Designing an antibody against UreE

The target is urease accessory protein UreE from Acidobacteriota, or possibly one domain of it. Its binding site combines a strand with a helical surface, where hydrophobic side chains lie among arginines.

Target sequence: MEMFRTLVKTDALAVENRMVAVRYFELRTLRGARRYSAEILLGPGDRIILDDDSVTNLEARTTCLVPATLHSRMLARAVAAA

Starting antibody Fv: VH: QVQLVQSGAEVKKPGSSVKVSCKASGGNFRKLSLSWVRQAPGQGLEWMGWILIKYRAMNYAQKFQGRVIITADESSNTAYMELNSLKSEDTAVYYCAKLMGSGFLGGDDDDDDNSDIWGQGTMVTVSS VL: DIVLTQTPLSLPVSLGDQASISCRSSQSLLDSDGYSNFHWYLQKPGQSPKLLIYKVSNRASGVPDRFSGSGSGTDFTLKISRVEAEDLGVYFCSQIPVPGKITFGAGTKLELK

Co-folded model of the target and the binder:
């Protein structure tokens, strides 16, 4: 399905001395149906995408998901002291 | 034990789209982390993206960003991978898989399942 | 982006030989506990890939003890002490960050001379 994508909001979430940008988009089909997506920007070419019925729903979900993602990635990284 | 059953083979023309389904049974669909991996004839495995179903969160390989859409329908326990603007180079077997270690570490509902589960694969042929 | 480089890409053997397959990561894969989300897969002709070794050195269920995995950081090795006919196929290494981008090596074809 072809979709028109418009940026509607950018936010920055602060988690443990790191700032993570989140971009929110309105998605419209050629037939006028509307959805919303969020892109969590974790680095160059590294993003997590969510969709939902509203930006408000996405904001609640990104607030929970960003810290969880950063913590899981930190746990997966080596600590050189061993 | 979760089982993954995929839709049947498809023959497509260049410029069209394909949507492959992956139905899960025998487990908690909502807790799954599902990846889509493809393999062109005689070639290696190429990761396309994943979905964390509980969070409806997706990550796509850079190569497929903008062409791939991964979705899930909890009412039917089915995940989907849609690949748009098909080219002959997209001819491949497409797998859905629950890959060991692909969920969150240390999260509240992180379920460390010590097994991989692969669908049977779906051949997609793109030819004029 | 993490790149996994497998060597060799083709490994001709006779049955009963030892075999060794290498996978090198462009970045360290150690986690905070000293383990890595690094895995080996075997794909036999006409089949889906199957997990062989998980988290560097743990054999998946039903995998014979002639298979062993080792390594840490960036360098990982799969060894087969005595190759049997059922071991022929293509071996892939993988890394699976949680959550993050997943990478496979290009594969090593274990085949008869």
């Amino acid at each position: 399905m072809e979709m028109f994508r418009t940026l509607v909001k950018t936010d920055a979430l602060a988690v443990e001395n790191r700032m993570v940008a989140v971009r929110y988009f309105e998605l419209r089909t050629l037939r006028g149906a509307r959805r919303y997506s969020a892109e969590i920007l974790l680095g160059p070419g590294d993003r997590i995408i969510l969709d939902d019925d509203s930006v408000t729903n996405l904001e609640a979900r990104t607030t929970c998901l960003v810290p969880a993602t950063l913590h899981s990635r930190m746990l997966a990284r080596a600590v050189a002291a061993a | 034990q979760v089982q993954l059953v995929q839709s049947g083979a498809e023959v497509k023309k260049p410029g069209s789209s394909v949507k492959v389904s992956c139905k899960a049974s025998g487990g908690n669909f909502r807790k799954l982390s599902l990846s889509w991996v493809r393999q062109a004839p005689g070639q290696g495995l190429e990761w396309m993206g994943w979905i964390l179903i509980k969070y409806r969160a997706m990550n796509y390989a850079q190569k497929f960003q903008g062409r791939v859409i991964i979705t899930a329908d909890e009412s039917s326990n089915t995940a989907y991978m849609e690949l748009n603007s098909l080219k002959s180079e997209d001819t491949a077997v497409y797998y859905c898989a629950k890959l060991m270690g692909s969920g969150f570490l240390g999260g509240d509902d992180d379920d460390d399942d010590n097994s991989d589960i692969w669908g049977q694969g779906t051949m997609v042929t793109v030819s004029s | 982006d993490i790149v996994l480089t497998q060597t060799p890409l083709s490994l001709p053997v006779s049955l009963g030989d030892q075999a060794s397959i290498s996978c090198r990561s462009s970045q360290s894969l150690l986690d905070s506990d000293g383990y890595s989300n690094f895995h080996w897969y075997l794909q036999k002709p006409g089949q889906s890939p199957k997990l062989l070794i998980y988290k560097v050195s743990n054999r998946a269920s039903g995998v014979p003890d002639r298979f062993s995995g080792s390594g840490s950081g960036t360098d990982f090795t799969l060894k087969i002490s005595r190759v049997e006919a059922e071991d022929l196929g293509v071996y892939f290494c993988s890394q699976i960050p949680v959550p993050g981008k997943i990478t496979f090596g290009a594969g090593t074809k274990l085949e008869l001379k």

All structures and binding effects here are computed rather than observed. Numbering runs sequentially along each chain. Antibody residues are labelled heavy or light, and unlabelled residues belong to the target, whose site covers loop residue G45, the strand from D46 to D51 and helical positions from R61 to A80. Each candidate is made from the baseline, the best design so far, and compared with it.

Q: Heavy N59 in CDR-H2 grazes D46, R47 and I48, while light L30 in CDR-L1 brushes A76 and R77. Would heavy N59->F with light L30->I disrupt binding?

A: Yes, predicted binding is badly disrupted. The antibody cannot be placed reliably, so contacts offer no explanation, and the baseline stays.

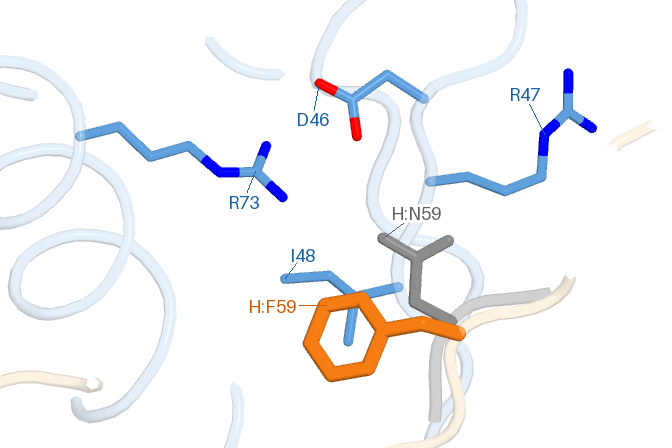
Heavy N59->F is shown with the old side chain gray, the new one orange and target D46, R47, I48 and R73 blue. Only one of the repeated predictions is pictured each time, with dashes for its possible hydrogen bonds; the text goes by what most predictions agree on, which may be fewer bonds.

Q: Light D31 in CDR-L1 rests against A76, and their backbones share a hydrogen bond. What happens to binding with light D31->L?

A: It likely stays put, and the mutation is not kept. Leucine only skims A76, R77 and A78, and some heavy L105 and light P99 contacts disappear. Aspartate appears dispensable here.

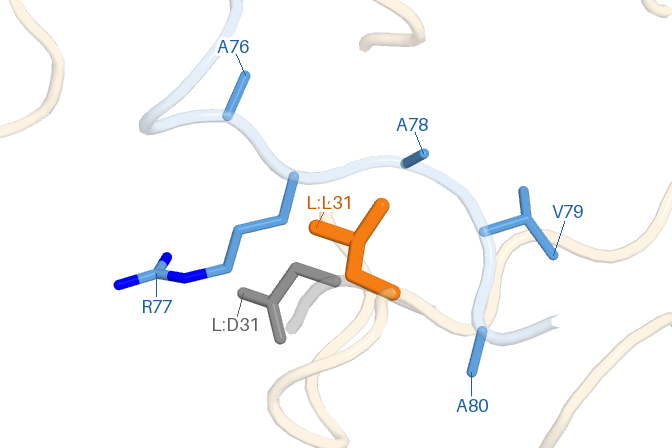
Light D31->L is shown near target A76, R77 and A78, with the old binder laid onto the new pose.

Q: Light V98 in CDR-L3 sits just within reach of S72 and R73. Would light V98->T tighten or loosen the grip?

A: Neither, likely, so valine stays. Threonine hydrogen-bonds to S72 through its backbone, and its similarity in shape to valine may explain the even result.

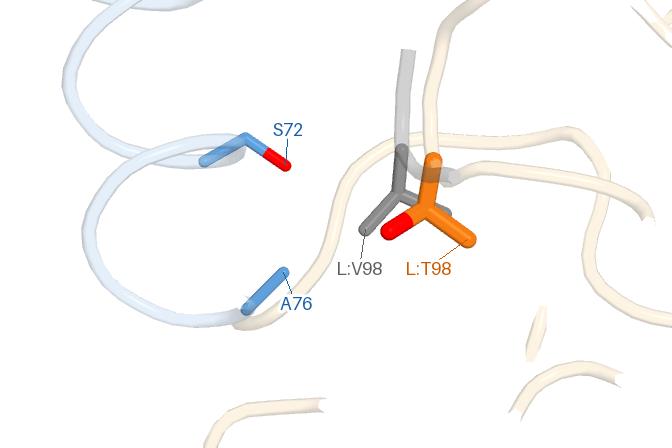
Light V98->T is shown beside target S72 and A76.

Q: Heavy Y55 in CDR-H2 leans on L65, and heavy L105 in CDR-H3 on A76. Their backbones hydrogen-bond to R61 and S72, respectively. Would the antibody bind better or worse after heavy Y55->D and heavy L105->V?

A: Far worse, by prediction, with no dependable pose. Putting a charge beside L65 and shortening the leucine could each cost hydrophobic contact. Neither is kept.

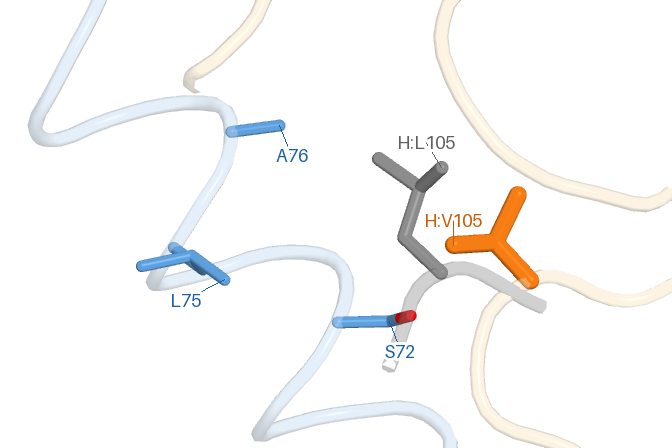
Heavy L105->V is shown with target S72, L75 and A76.

Q: Heavy R56 in CDR-H2 lies near the like charges of R35 and R61, its backbone bonded to R61. Heavy L105 meets S72 and A76, and light L30 brushes A76 and R77. Would heavy R56->G, heavy L105->D and light L30->K disrupt binding?

A: Yes, binding is predicted to weaken, and the candidate is dropped. Its pose is uncertain. Aspartate may suit the leucine's nonpolar surroundings poorly, but the three effects cannot be separated.

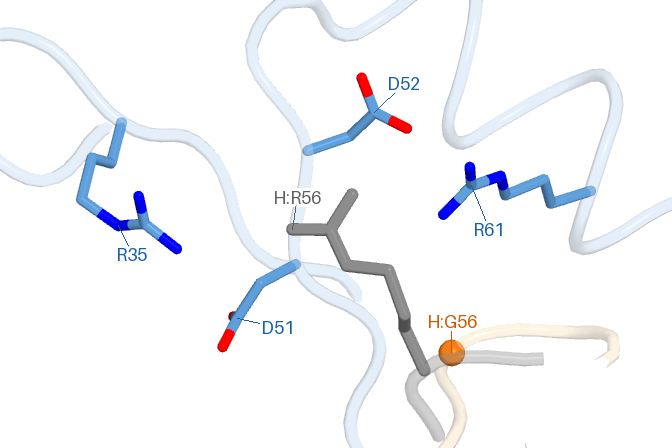
Heavy R56->G is shown among target R35, D51, D52 and R61.

Q: Heavy N59 grazes the strand, heavy G106 in CDR-H3 just reaches L75, and light D31 contacts A76. What happens to binding with heavy N59->W, heavy G106->S and light D31->V?

A: It likely falls sharply, so the baseline holds. No trustworthy pose emerges. An aromatic at heavy 59 again accompanies a large loss, which suggests crowding without proving it.

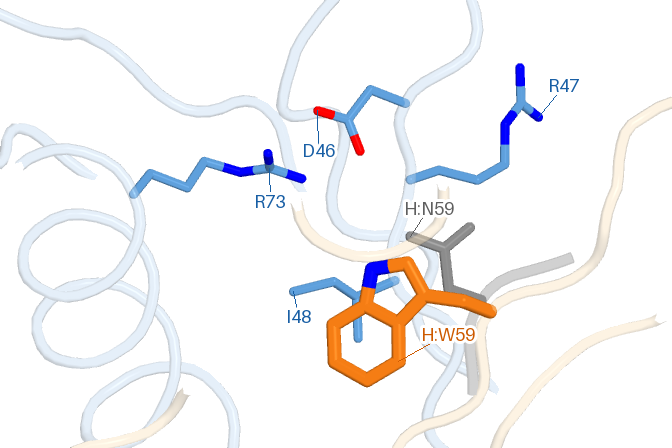
Heavy N59->W is shown near target D46, R47, I48 and R73.

Q: Light D31 still lies against A76, bonded backbone to backbone. Would light D31->F tighten or loosen the grip?

A: Probably neither, and aspartate stays. The ring covers A76 and R77 and light V98 gains contact with R73, while heavy L105 leaves A76 and light P99 leaves T69. These gains and losses may cancel.

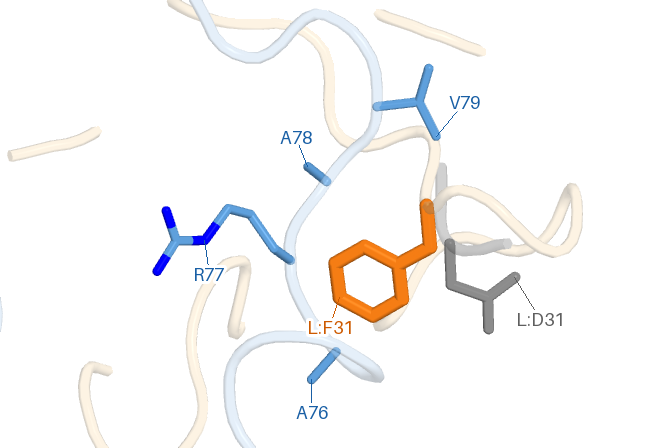
Light D31->F is shown by target A76 through V79, with the old binder laid onto the new pose.

Q: Heavy R56 bonds to R61, and heavy N59 skims the strand. Light K101 in CDR-L3 touches D46 and hydrogen-bonds to the G45 backbone. Would binding be better or worse after heavy R56->H, heavy N59->F and light K101->Y?

A: Much worse, the prediction says, and none is retained. There is no reliable structure to inspect, though bulk at heavy 59 is once more a suspect.

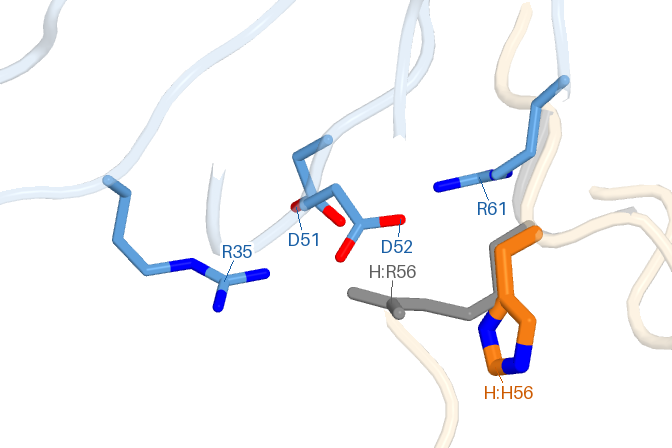
Heavy R56->H is shown near target R35, D52 and R61, with the variant laid onto the earlier design's pose.

Q: Light P99 in CDR-L3 sits against T69, with its backbone hydrogen-bonded to R73. Would light P99->N disrupt binding?

A: No, it enhances predicted binding and becomes the baseline. Asparagine keeps both contacts. Light D33 gains a salt bridge with R73 and light V98 settles against S72, although light K101 loses its bond to G45. Removing proline's rigid ring may let the loop and its neighbours fit the helix better.

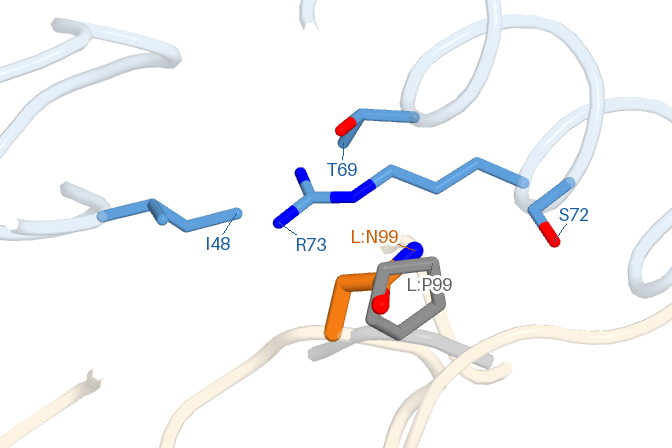
Light P99->N is shown with target I48, T69, S72 and R73.

Q: Heavy Y55 contacts R61 and L65, while heavy M58, also in CDR-H2, pairs its backbone with that of I49. What happens to binding with heavy Y55->F and heavy M58->K?

A: It likely goes up, and both are carried forward. The old contacts survive, phenylalanine also reaches C64, and lysine forms a salt bridge with D51. A less polar ring and a complementary charge could each contribute.

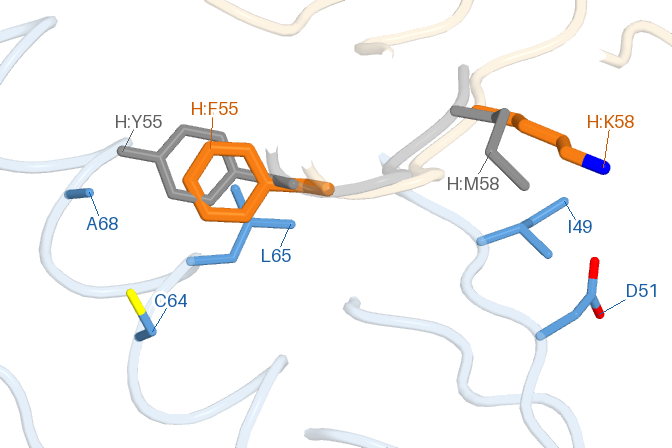
Heavy Y55->F and heavy M58->K are shown with target I49, D51, C64 and L65.

Q: In this baseline, light N99 touches T69 and hydrogen-bonds to it. Would the reversal light N99->P tighten or loosen the grip?

A: Loosen it greatly, as modelled, so asparagine stays. Proline lies against R73 in a shifted pose, and heavy F104, heavy L105 and light V98 each lose some helix contact. This position seems to influence how the whole antibody sits.

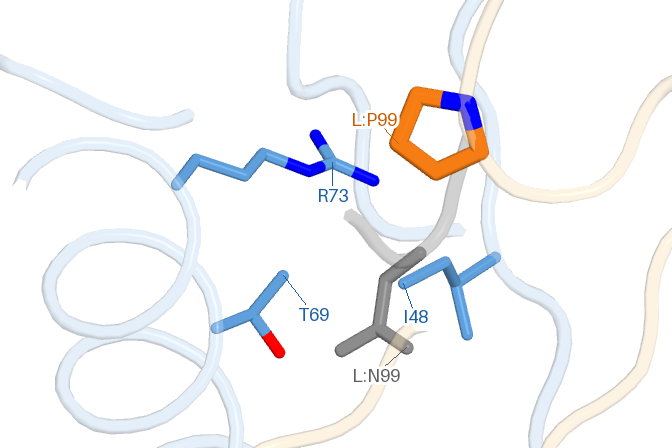
Light N99->P is shown beside target I48, T69 and R73.

Q: Heavy F104 in CDR-H3 spans L65, A68 and T69, and light Y35 in CDR-L1 grazes A80. Would the antibody bind better or worse after heavy F104->Q and light Y35->I?

A: Worse, by prediction, and both are discarded. Glutamine merely brushes S72, and isoleucine finds no lasting contact. Losing the ring against the helix is a plausible cause, although it is not tested alone.

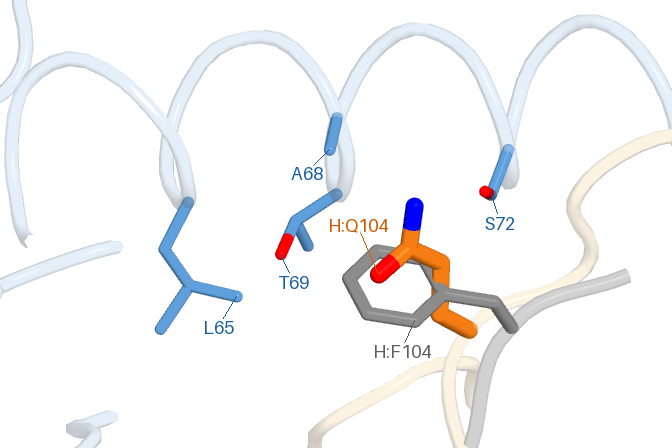
Heavy F104->Q is shown with target L65, A68, T69 and S72.

Q: Heavy N59 now hydrogen-bonds to the R47 backbone, and light K101 rests on G45. Would heavy N59->D with light K101->L disrupt binding?

A: Yes, computed binding weakens, leaving the baseline unchanged. Aspartate makes a salt bridge with R47, but leucine has no stable partner, and the pose moves, parting heavy W50 from I48 and heavy F104 from A68. The new charge pair apparently cannot repay those losses.

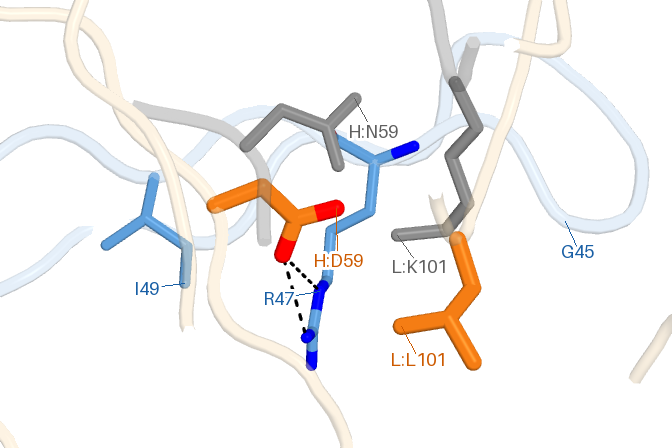
Heavy N59->D and light K101->L are shown near target G45, R47 and I49.

Q: Heavy F55 lies against C64 and L65, its backbone bonded to R61. What happens to binding with heavy F55->Y?

A: It likely goes down, so phenylalanine stays. Tyrosine keeps R61 and L65 but loses C64, and the shifted pose costs light-chain hydrogen bonds to T69 and R73. Since only a hydroxyl is added, this spot seems to prefer a nonpolar ring.

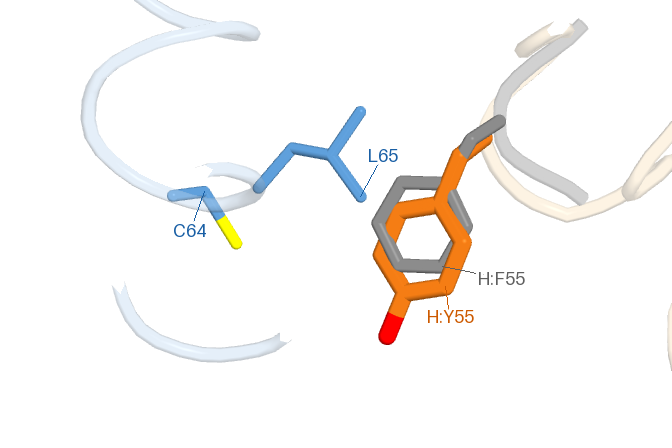
Heavy F55->Y is shown beside target C64 and L65.

Q: Heavy L52 in CDR-H2 skims L65, and light G34 in CDR-L1 skims R77. Heavy R56 now forms a salt bridge with D52 while touching the like-charged R61. Would heavy L52->F, heavy R56->G and light G34->V tighten or loosen the grip?

A: Tighten it, by prediction, and all three join the baseline. Phenylalanine makes no persistent contact and glycine only faint ones, but valine lies against R73. Light N99 trades a hydrogen bond with T69 for one with R73, and light V98 reaches A76. Less repulsion near R61 and a closer fit around R73 may both help, though no mutation can take sole credit.

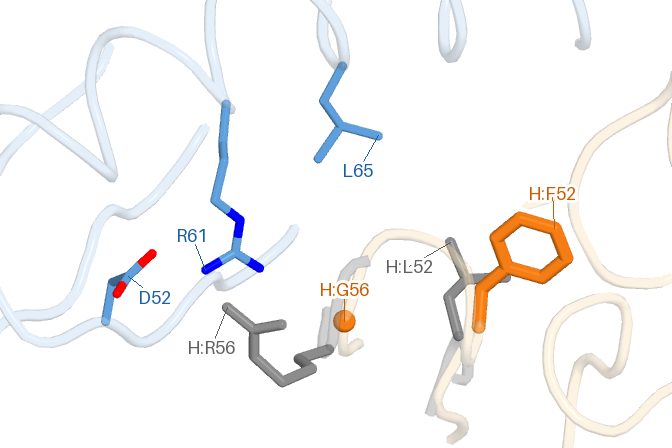
Heavy R56->G and heavy L52->F are shown with target D52, R61 and L65.

Q: Heavy F55 contacts R61 and L65, while heavy K58 pairs with the I49 backbone and the charge of D51. Would binding be better or worse after heavy F55->T and heavy K58->R?

A: Far worse, as computed, and neither is kept. Arginine preserves both of lysine's interactions, whereas threonine keeps the R61 bond but loses L65. The pose shifts, and light V34 leaves R73. The missing ring is the likelier cause, though arginine may contribute.

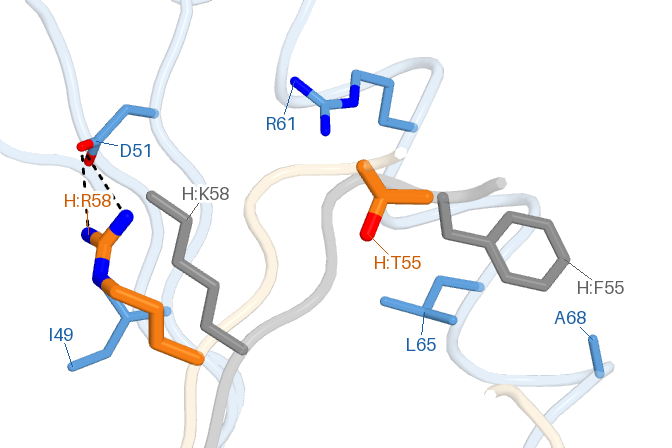
Heavy K58->R and heavy F55->T are shown with target I49, D51, R61 and L65.

Q: Heavy L105 nestles among S72, L75 and A76, while light P97 in CDR-L3 has no consistent target contact. Would heavy L105->F with light P97->D disrupt binding?

A: Yes, severely, according to the prediction, and the baseline stands. No pose is dependable enough to show why. The ring may be too large, or replacing proline may reshape the loop.

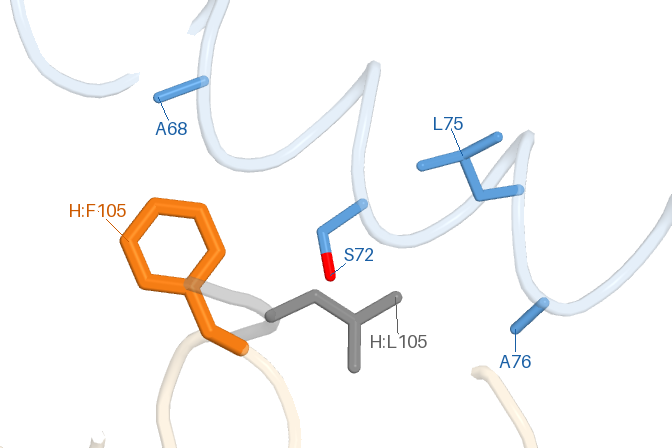
Heavy L105->F is shown among target A68, S72, L75 and A76.

The best design carries heavy L52->F, heavy Y55->F, heavy R56->G, heavy M58->K, light G34->V and light P99->N. It is predicted to bind far better than the start, with a confidently modelled interface.

Final sequence: VH: QVQLVQSGAEVKKPGSSVKVSCKASGGNFRKLSLSWVRQAPGQGLEWMGWIFIKFGAKNYAQKFQGRVIITADESSNTAYMELNSLKSEDTAVYYCAKLMGSGFLGGDDDDDDNSDIWGQGTMVTVSS VL: DIVLTQTPLSLPVSLGDQASISCRSSQSLLDSDVYSNFHWYLQKPGQSPKLLIYKVSNRASGVPDRFSGSGSGTDFTLKISRVEAEDLGVYFCSQIPVNGKITFGAGTKLELK

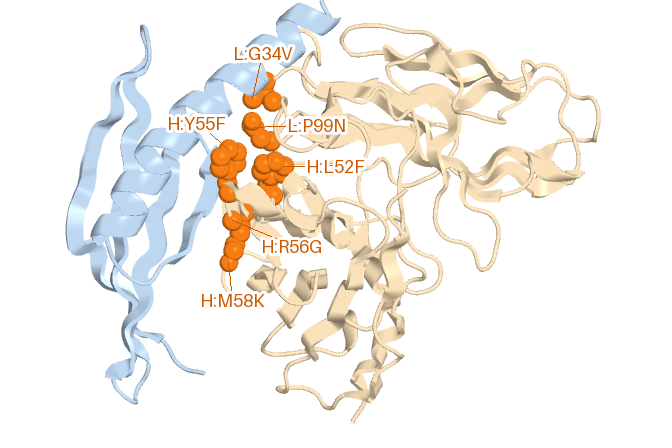
The final complex is shown with the target pale blue, the binder pale orange and the side chains that differ from the start as orange spheres.

Along the helix, the predictions favor hydrophobic cover: phenylalanine at heavy 55 against L65, phenylalanine at heavy 104 across L65, A68 and T69, and leucine at heavy 105 among S72, L75 and A76. Around R73 they favor asparagine at light 99, accompanied by valines at light 34 and light 98. The choices at heavy 55 and light 99 have the firmest support, since single mutations isolate their benefit.

Along the strand, the favored design sets heavy W50 against I48 and heavy Y60 against I49, while lysine at heavy 58 pairs with the I49 backbone and the charge of D51. Light 31 is tolerant, accepting leucine or phenylalanine with little predicted change.

The predictions argue against proline at light 99 and added polarity at heavy 55. More tentatively, because these changes come in combinations, they disfavor aromatics at heavy 59, a positive charge at heavy 56 beside R61, and replacing heavy F104 or heavy L105.